A minibinder against a Micromonospora PH domain-containing protein

The binder covered a surface made of a short helix, an exposed strand edge and the neighbouring loops of a PH domain-containing protein from Micromonospora. The structures and outcomes described here all came from model predictions, and none from experiment.

Target sequence: MASTALTADHLHIRFTAGERMWIRREHLTVPLTAVRDATAVTEPLRLARGARSGLAVSGFVKIGTWGVLGGPRQLVSARAGQPGLHLTVDRAVTGYDEILLSDPTAPTVADAIRHATRSRP

Starting binder: EKFKLLSEKEIEKAASEMYEEAKEYLIKENKPIEFSFPDDKGGFLSVKLKASKDPEKYDKAADKIYEEYTKLFDDPETKQQVLFAYYFLKAFRQ

Co-folded model of the target and the binder:
């Protein structure tokens, strides 16, 4: 499952070996200035929409990129039965419009991101 | 950014771990499994399989994916994804 590390200026996202093959990244570093919104969601799988490049087991796991033929471009590493992070981000900076990650600590991480971004210029 | 290619042993391990996470759900829910690979023309090739209790269905699908789809792609990253799909479907034999 993907992991996050929040610093003063960046959110670092790291992927497992299986996830890296489908996302085609070992990690993604998101400057907090590129984060427009961060929320915790109970069913992150439901927010992945559109055509995809990746792996999908319906109702259980989605890993890869959604929105590849139109709509919001989403980075997805999501599993059933866990809360997740839903980030809205600057596409020009990150390559994605949204990031969806399953994370058992999502409410704490989302709150920390929101707190860290509220006073940015 | 440079993506590190995985060895075949590493790919097999990753696919088997994903299967082990999903197997109880797949047995109960009769839900499709989908692999979608980028092609070399800006589109995507998709393989979609319903869940089944017959492991031979997955064994045959894995062989077909490996034999047919590895010849269609020159991109090593896409070949790794195809190999992942092969090992994931072979894991149903267990």
């Amino acid at each position: 499952m993907a992991s996050t590390a929040l610093t003063a200026d960046h959110l670092h996202i790291r992927f497992t070996a299986g996830e890296r093959m489908w996302i085609r990244r070992e990690h993604l570093t998101v400057p907090l200035t590129a984060v427009r919104d961060a929320t915790a969601v109970t069913e992150p799988l439901r927010l992945a929409r559109g055509a995809r490049s990746g792996l999908a087991v319906s109702g259980f796991v989605k890993i890869g990129t959604w929105g590849v033929l139109g709509g919001p471009r989403q980075l997805v590493s999501a599993r059933a039965g866990q809360p997740g992070l839903h980030l809205t981000v600057d596409r020009a900076v990150t390559g994605y419009d949204e990031i969806l990650l399953s994370d058992p600590t999502a409410p704490t991480v989302a709150d920390a991101i929101r707190h860290a971004t509220r006073s940015r210029p | 950014e440079k993506f590190k290619l995985l060895s075949e042993k590493e790919i097999e391990k990753a696919a088997s771990e994903m299967y082990e996470e999903a197997k109880e759900y797949l047995i109960k829910e009769n839900k499709p499994i989908e692999f979608s690979f980028p092609d070399d023309k800006g589109g995507f090739l998709s393989v979609k399989l319903k869940a089944s209790k017959d492991p031979e269905k997955y064994d045959k699908a894995a062989d077909k994916i490996y034999e047919e789809y590895t010849k269609l792609f020159d991109d090593p990253e896409t070949k790794q994804q195809v190999l992942f799909a092969y090992y994931f479907l072979k894991a149903f034999r267990q």

The target's helix presented Met21 and Trp22, with Arg24 just beyond. Its Gly54, Ala56 and Ser58 paired backbone to backbone with the binder's first strand, while Arg52, Phe60 and Arg79 lay nearby. Each mutant was made from the best design so far, called the parent, and edits always name binder positions.

Against the target, the E21R and Y25D mutant was predicted to perform worse than the parent. Binder Glu21 had formed a salt bridge with target Arg79, and arginine put two positive charges together instead. Binder Tyr25 had hydrogen-bonded to the target's Ser58 backbone and rested on Gly59 and Phe60, whereas the short aspartate hardly reached Phe60. Either edit could have been responsible.

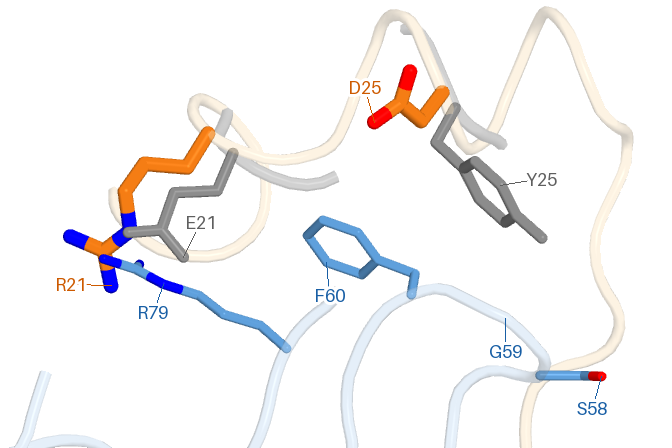
E21R and Y25D near target Ser58, Gly59, Phe60 and Arg79, with old side chains gray, new ones orange and target residues blue. Only one of the repeated predictions is pictured each time, with dashes for its possible hydrogen bonds; some don't hold up in repeat predictions, and the text doesn't count them.

A22K with F37V seemed to hurt predicted binding. The lysine still lay against target Phe60, as alanine had, but valine only grazed target Trp22, which binder Phe37 had packed against. Lost aromatic packing was one plausible cost, and a charge beside a nonpolar ring was another.

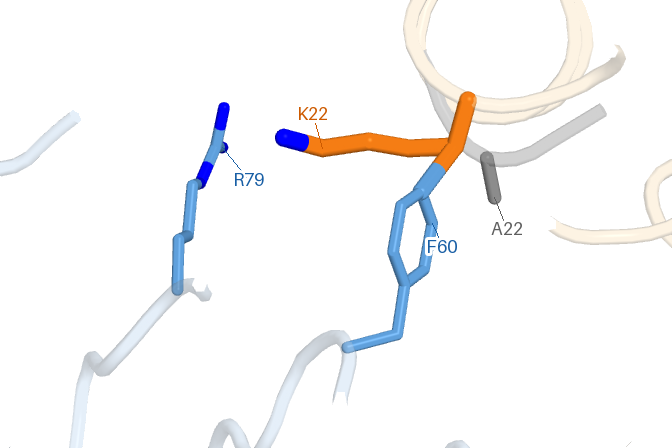
A22K with target Phe60 and Arg79.

The combination of A14L, F37W and F88L reduced modelled engagement of the target. Binder Leu14 reached target Ala17 and binder Trp37 stayed on target Trp22, while position 88 gave up a faint contact with target Val57. Elsewhere, binder Ile11 left target Met21 and binder Met18 left target Ile63, suggesting that the added bulk had unsettled the first helix.

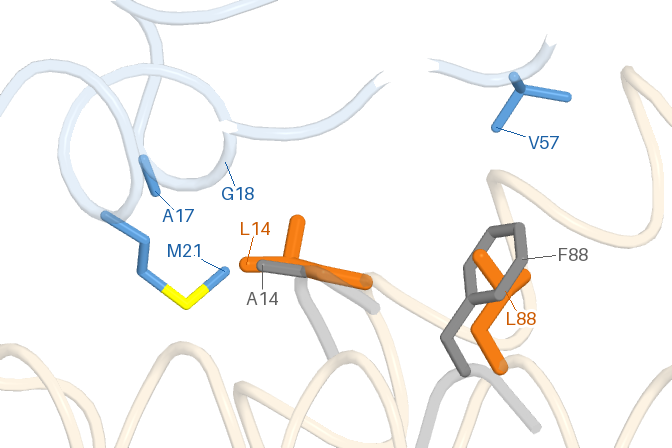
A14L and F88L with target Ala17, Gly18, Met21 and Val57.

With F35A, P38A and E77L in place, the target was predicted to be engaged less well than by the parent. Alanine could not fill the space binder Phe35 had occupied against target Trp22 and Leu55, and leucine could not keep binder Glu77's salt bridge to target Arg24. The binder shifted, and its Ala38 now paired with target Gly54 as binder Ser36 had done, so the strand had apparently slipped.

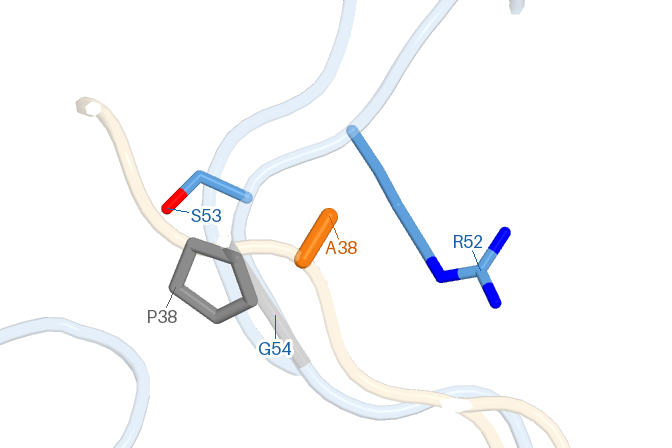
P38A with target Arg52, Ser53 and Gly54, the old binder laid onto the new pose.

The F35Y mutant performed worse than the parent in the prediction. Tyrosine packed against the same target residues, Trp22 and Leu55, but binder Pro38 and Gln81 lost contacts with target Arg24, and binder Tyr25 lost its hydrogen bond. Only a hydroxyl had been added, which suggested a snug, nonpolar site with little tolerance for a polar tip.

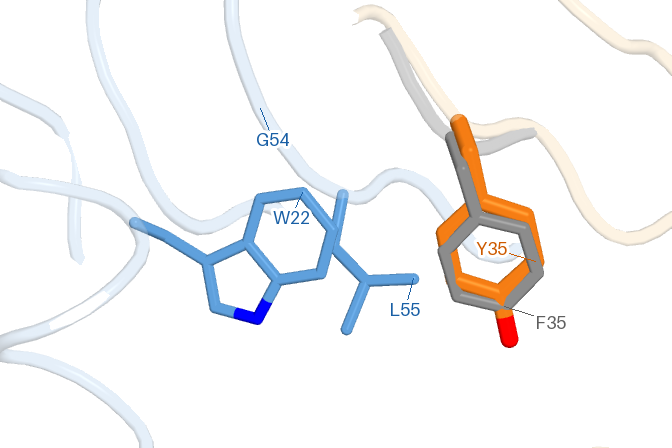
F35Y with target Trp22, Gly54 and Leu55.

F84T appeared neutral for predicted binding. Threonine kept the contacts with target Met21 and Trp22, although binder Lys4 and Met18 let go of target Glu26 and Ile63, respectively. A large ring was apparently not required at this position.

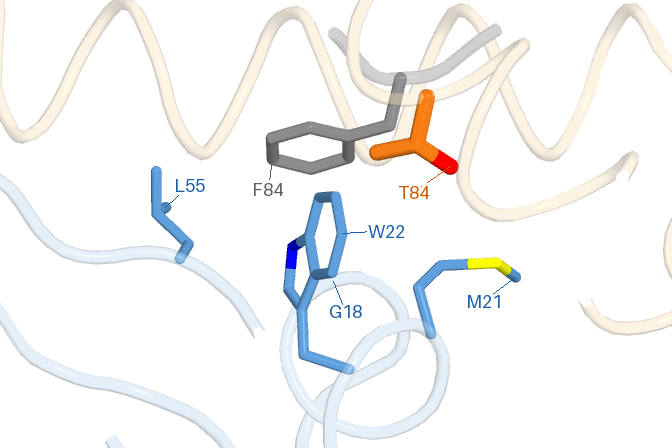
F84T with target Gly18, Met21, Trp22 and Leu55.

F35K together with S36L lowered the computed engagement. Lysine abandoned target Trp22 and Leu55, and the binder moved. Binder Ser36 had paired with target Gly54, but its leucine replacement ended up against target Val57 and Phe60. A charge at a hydrophobic site could explain the displacement, though the leucine may have contributed.

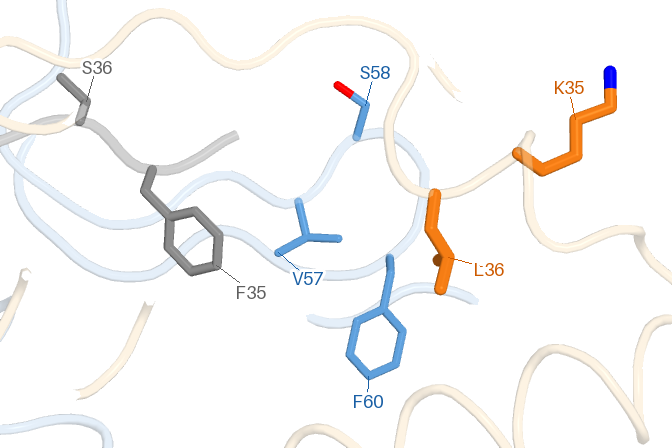
F35K and S36L with target Val57, Ser58 and Phe60, the old binder laid onto the new pose.

With M18P, E21I and F35L, predicted engagement fell far below the parent's. Proline gave up binder Met18's contact with target Ile63 and, lacking a backbone NH, probably strained the helix. Isoleucine touched target Arg79 but could form no salt bridge, and binder Leu35 kept target Leu55 while losing Trp22. The large drop could not be assigned to any one edit.

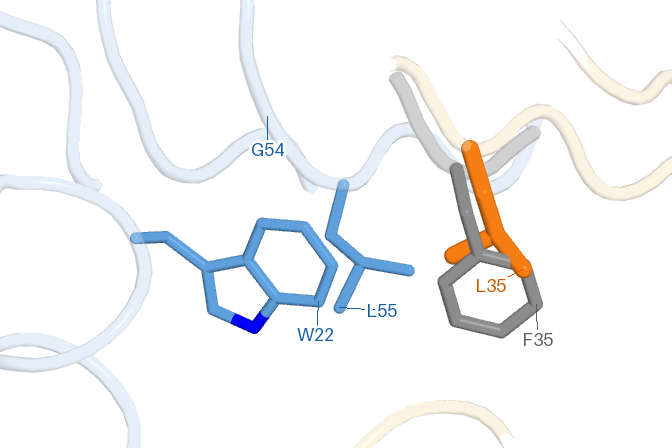
F35L with target Trp22, Gly54 and Leu55.

The L6E and F35Y mutant was also expected to do worse against the target. Binder Glu6 gained a salt bridge with target Arg20 and stayed on Met21, but lost the leucine's contact with Ala17. Binder Tyr35 again sat on target Trp22 and Leu55. F35Y had already been unfavorable alone, and the new charge pair did not rescue it.

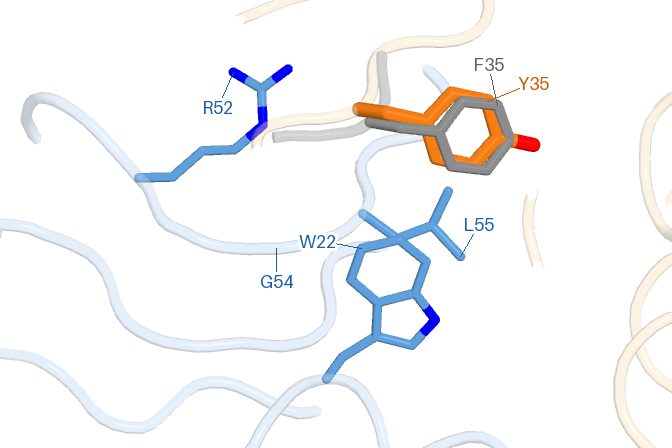
F35Y with target Trp22, Arg52, Gly54 and Leu55.

S36V seemed to help predicted binding, and this mutant became the parent. Valine gave up the serine's hydrogen bond to the backbone of target Arg52, while keeping the packing on Arg52 and Ser53 and the pairing with Gly54. Side chains branched at the beta carbon favor strand geometry, so valine may have steadied the paired strand by more than the hydrogen bond was worth.

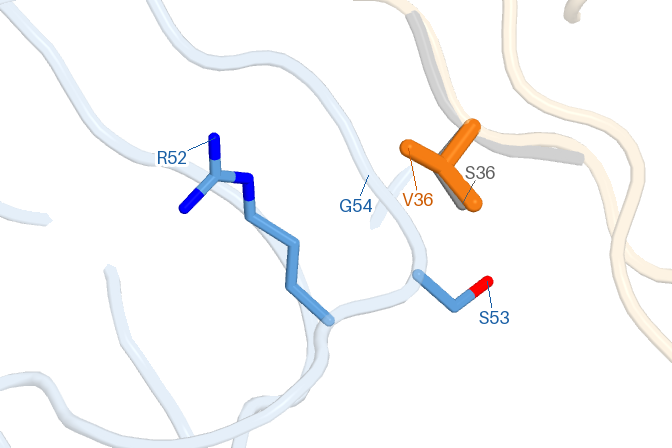
S36V with target Arg52, Ser53 and Gly54.

The effect of E34R, V36I and Q81S was to weaken modelled engagement. Arginine replaced binder Glu34's salt bridge to target Arg52 with a likely repulsion. Binder Ser81 kept a hydrogen bond to the target's Met21 backbone but no longer reached Arg24. Isoleucine reproduced the valine's contacts, making it the least obvious suspect.

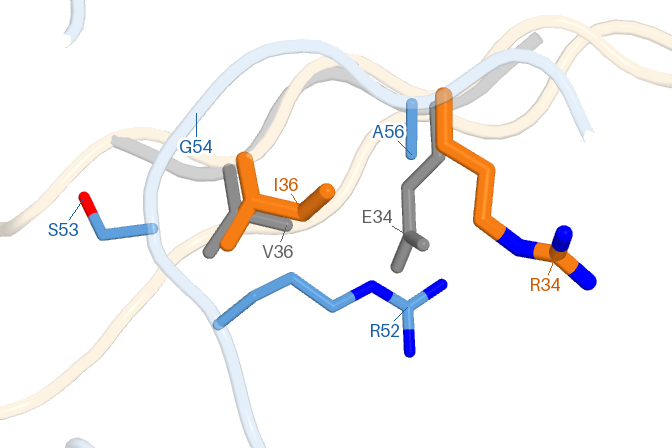
E34R and V36I with target Arg52, Ser53, Gly54 and Ala56.

With F3S and I33V in place, the target was predicted to be engaged about as well as before, and the parent was retained. Binder Phe3 had lain against target Glu26 in this parent, and serine lay against Arg25 instead. Binder Val33 touched target Val57 just as isoleucine had. Both positions seemed to tolerate smaller side chains.

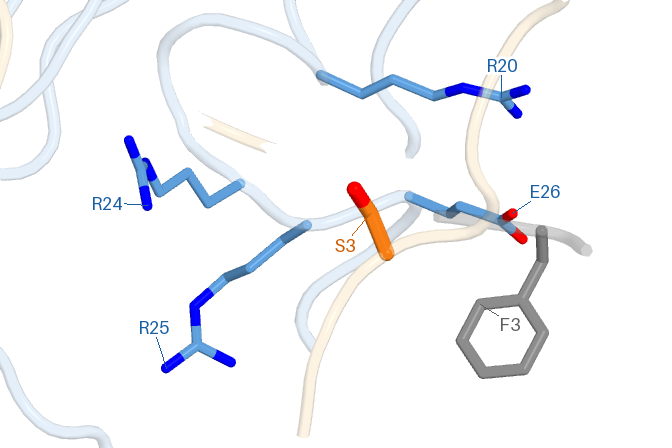
F3S with target Arg20, Arg24, Arg25 and Glu26, the old binder laid onto the new pose.

The A22V and P32I mutant outperformed the parent in the prediction and replaced it. Valine offered target Phe60 more nonpolar surface than alanine had. Isoleucine kept the proline's backbone pairing with target Ser58 and added a backbone hydrogen bond to that residue, plausibly through the NH that proline lacks. Binder Met18 meanwhile moved from target Ile63 to Leu55. Neither edit was tested alone, so the credit stayed with the pair.

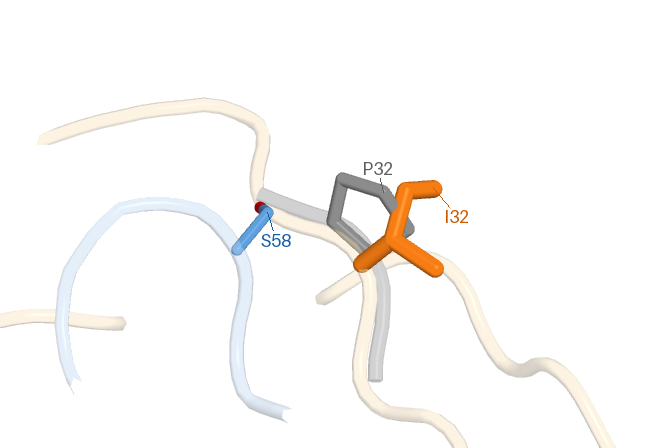
P32I with target Ser58.

E1I, L6A and E21D together looked neutral for predicted binding and were not kept. The binder's first residue lost a salt bridge to target Arg25, and its Ala6 only brushed target Met21, where leucine had covered Ala17 and Met21. Aspartate preserved the salt bridge to target Arg79, suggesting that charge mattered more than length there.

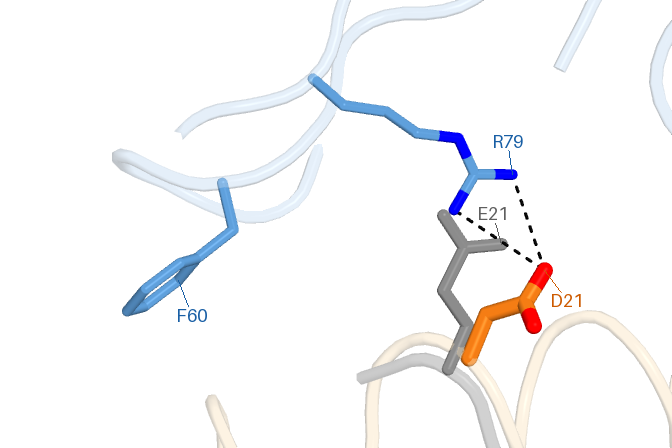
E21D with target Phe60 and Arg79.

E34K reduced the computed engagement relative to the parent. Backbone pairing with target Ala56 survived, but the salt bridge to target Arg52 became a meeting of like charges. This single edit agreed with the earlier mutant containing E34R and pointed to a preference for an acid opposite Arg52.

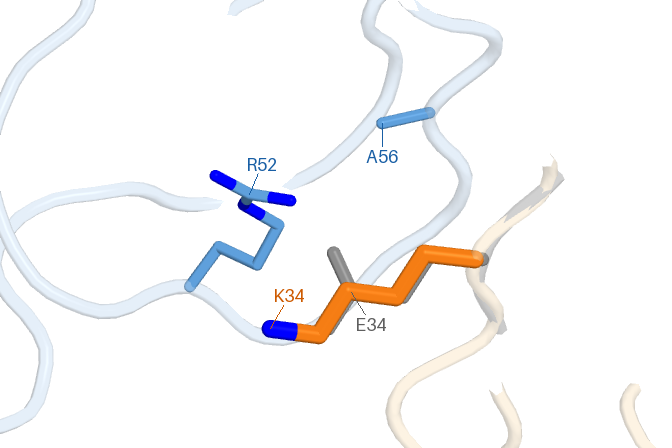
E34K with target Arg52 and Ala56.

With F3L, L6M and Q80M in place, the target was predicted to be engaged better, and all three were carried forward. Binder Leu3 kept target Arg20 and Arg24 but left Met21 and Arg25, while binder Met6 added target Arg20 to the leucine's Ala17 and Met21. Binder Met80 touched target Met21 less than glutamine had. The binder's Glu1 also gained backbone pairing with target Glu26, so its N-terminal loop may have settled more closely.

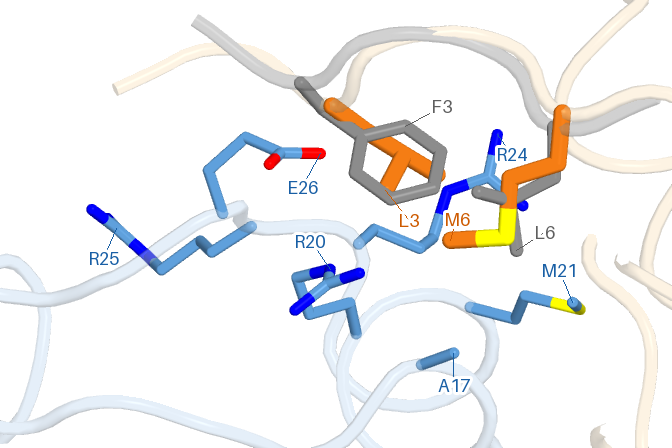
F3L and L6M with target Ala17, Arg20, Met21, Arg24, Arg25 and Glu26.

The S46T mutant was predicted to perform on par with the parent, which stayed in place. Neither serine nor threonine made a lasting contact with the target from the binder's second strand, so an extra methyl group had little to act on.

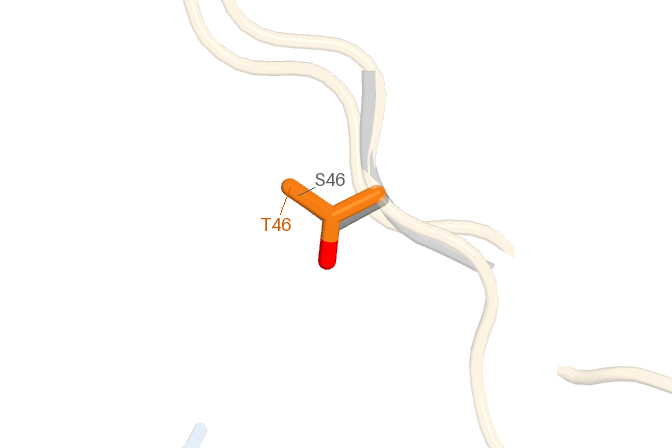
S46T, with no target residue close enough to be drawn.

Y19M, Y25E and D75Q together appeared to help predicted binding and gave a new parent. Binder position 19 stayed off the interface, and binder Glu25 lay against target Phe60 as tyrosine had. Binder Gln75 traded a salt bridge with target Arg24 for a hydrogen bond. The binder's Lys31 gained packing on target Val57, and its Met80 and Gln81 on target Met21, but the contacts did not clearly explain the improvement.

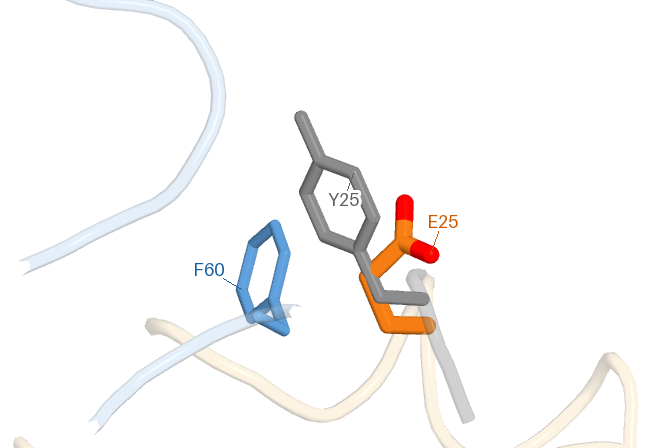
Y25E with target Phe60.

The combined effect of V22T, V36L and Q81L was a large fall in modelled engagement. Threonine brought a hydroxyl beside target Phe60 and Val57. Binder Leu36 kept its pairing with target Gly54 but lost the valine's contacts with Ser53. Binder Leu81 could not make glutamine's hydrogen bonds to target Arg24 and the Met21 backbone, and binder Gln75 and Glu77 lost their polar links to Arg24 too. The unravelling of that network was a likely cause, though no edit was isolated.

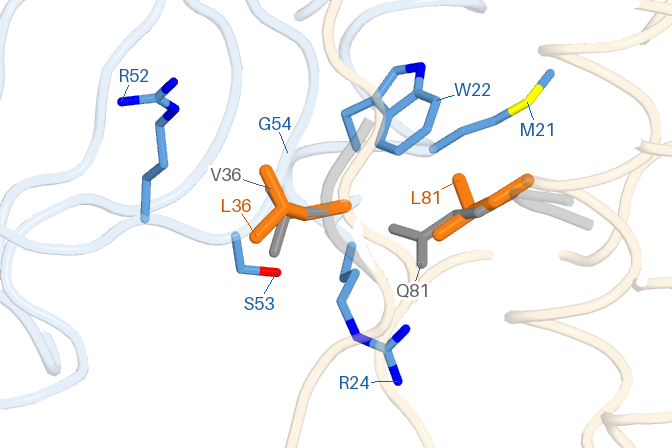
V36L and Q81L with target Met21, Trp22, Arg24, Arg52, Ser53 and Gly54.

The best design overall therefore carried F3L, L6M, Y19M, A22V, Y25E, P32I, S36V, D75Q and Q80M. It was predicted to bind far better than the starting design, with a confidently modelled interface.

Final binder: EKLKLMSEKEIEKAASEMMEEVKEELIKENKIIEFVFPDDKGGFLSVKLKASKDPEKYDKAADKIYEEYTKLFDQPETKMQVLFAYYFLKAFRQ

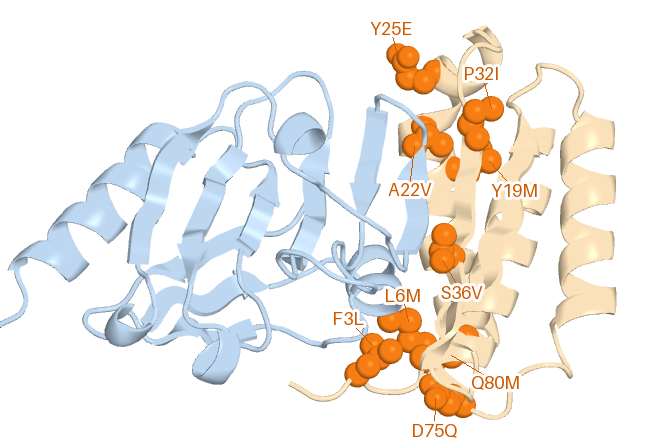
The final complex, with the target pale blue, the binder pale orange and side chains that differ from the start as orange spheres.

The predictions favored a binder built around a strand paired with target Gly54, Ala56 and Ser58. The clearest preferences lay along that strand: an acid at binder position 34 facing target Arg52, phenylalanine at 35 against target Trp22 and Leu55, and valine at 36. Every mutant that replaced binder Phe35 fared worse, even when the only change was to tyrosine.

Around the strand, with evidence mostly from combined edits, the favored binder had isoleucine at 32, valine at 22 against target Phe60, phenylalanine at 37 against target Trp22, and an acid at 21 for target Arg79. It covered target Met21 with nonpolar side chains and met target Arg24 with its own Gln75, Glu77, Thr78 and Gln81. Binder positions 3, 33, 46 and 84 were more forgiving. The predictions argued for avoiding positive charges opposite target Arg52 or Arg79, proline within the first helix, leucine at binder position 36, and the removal of Arg24's polar partners.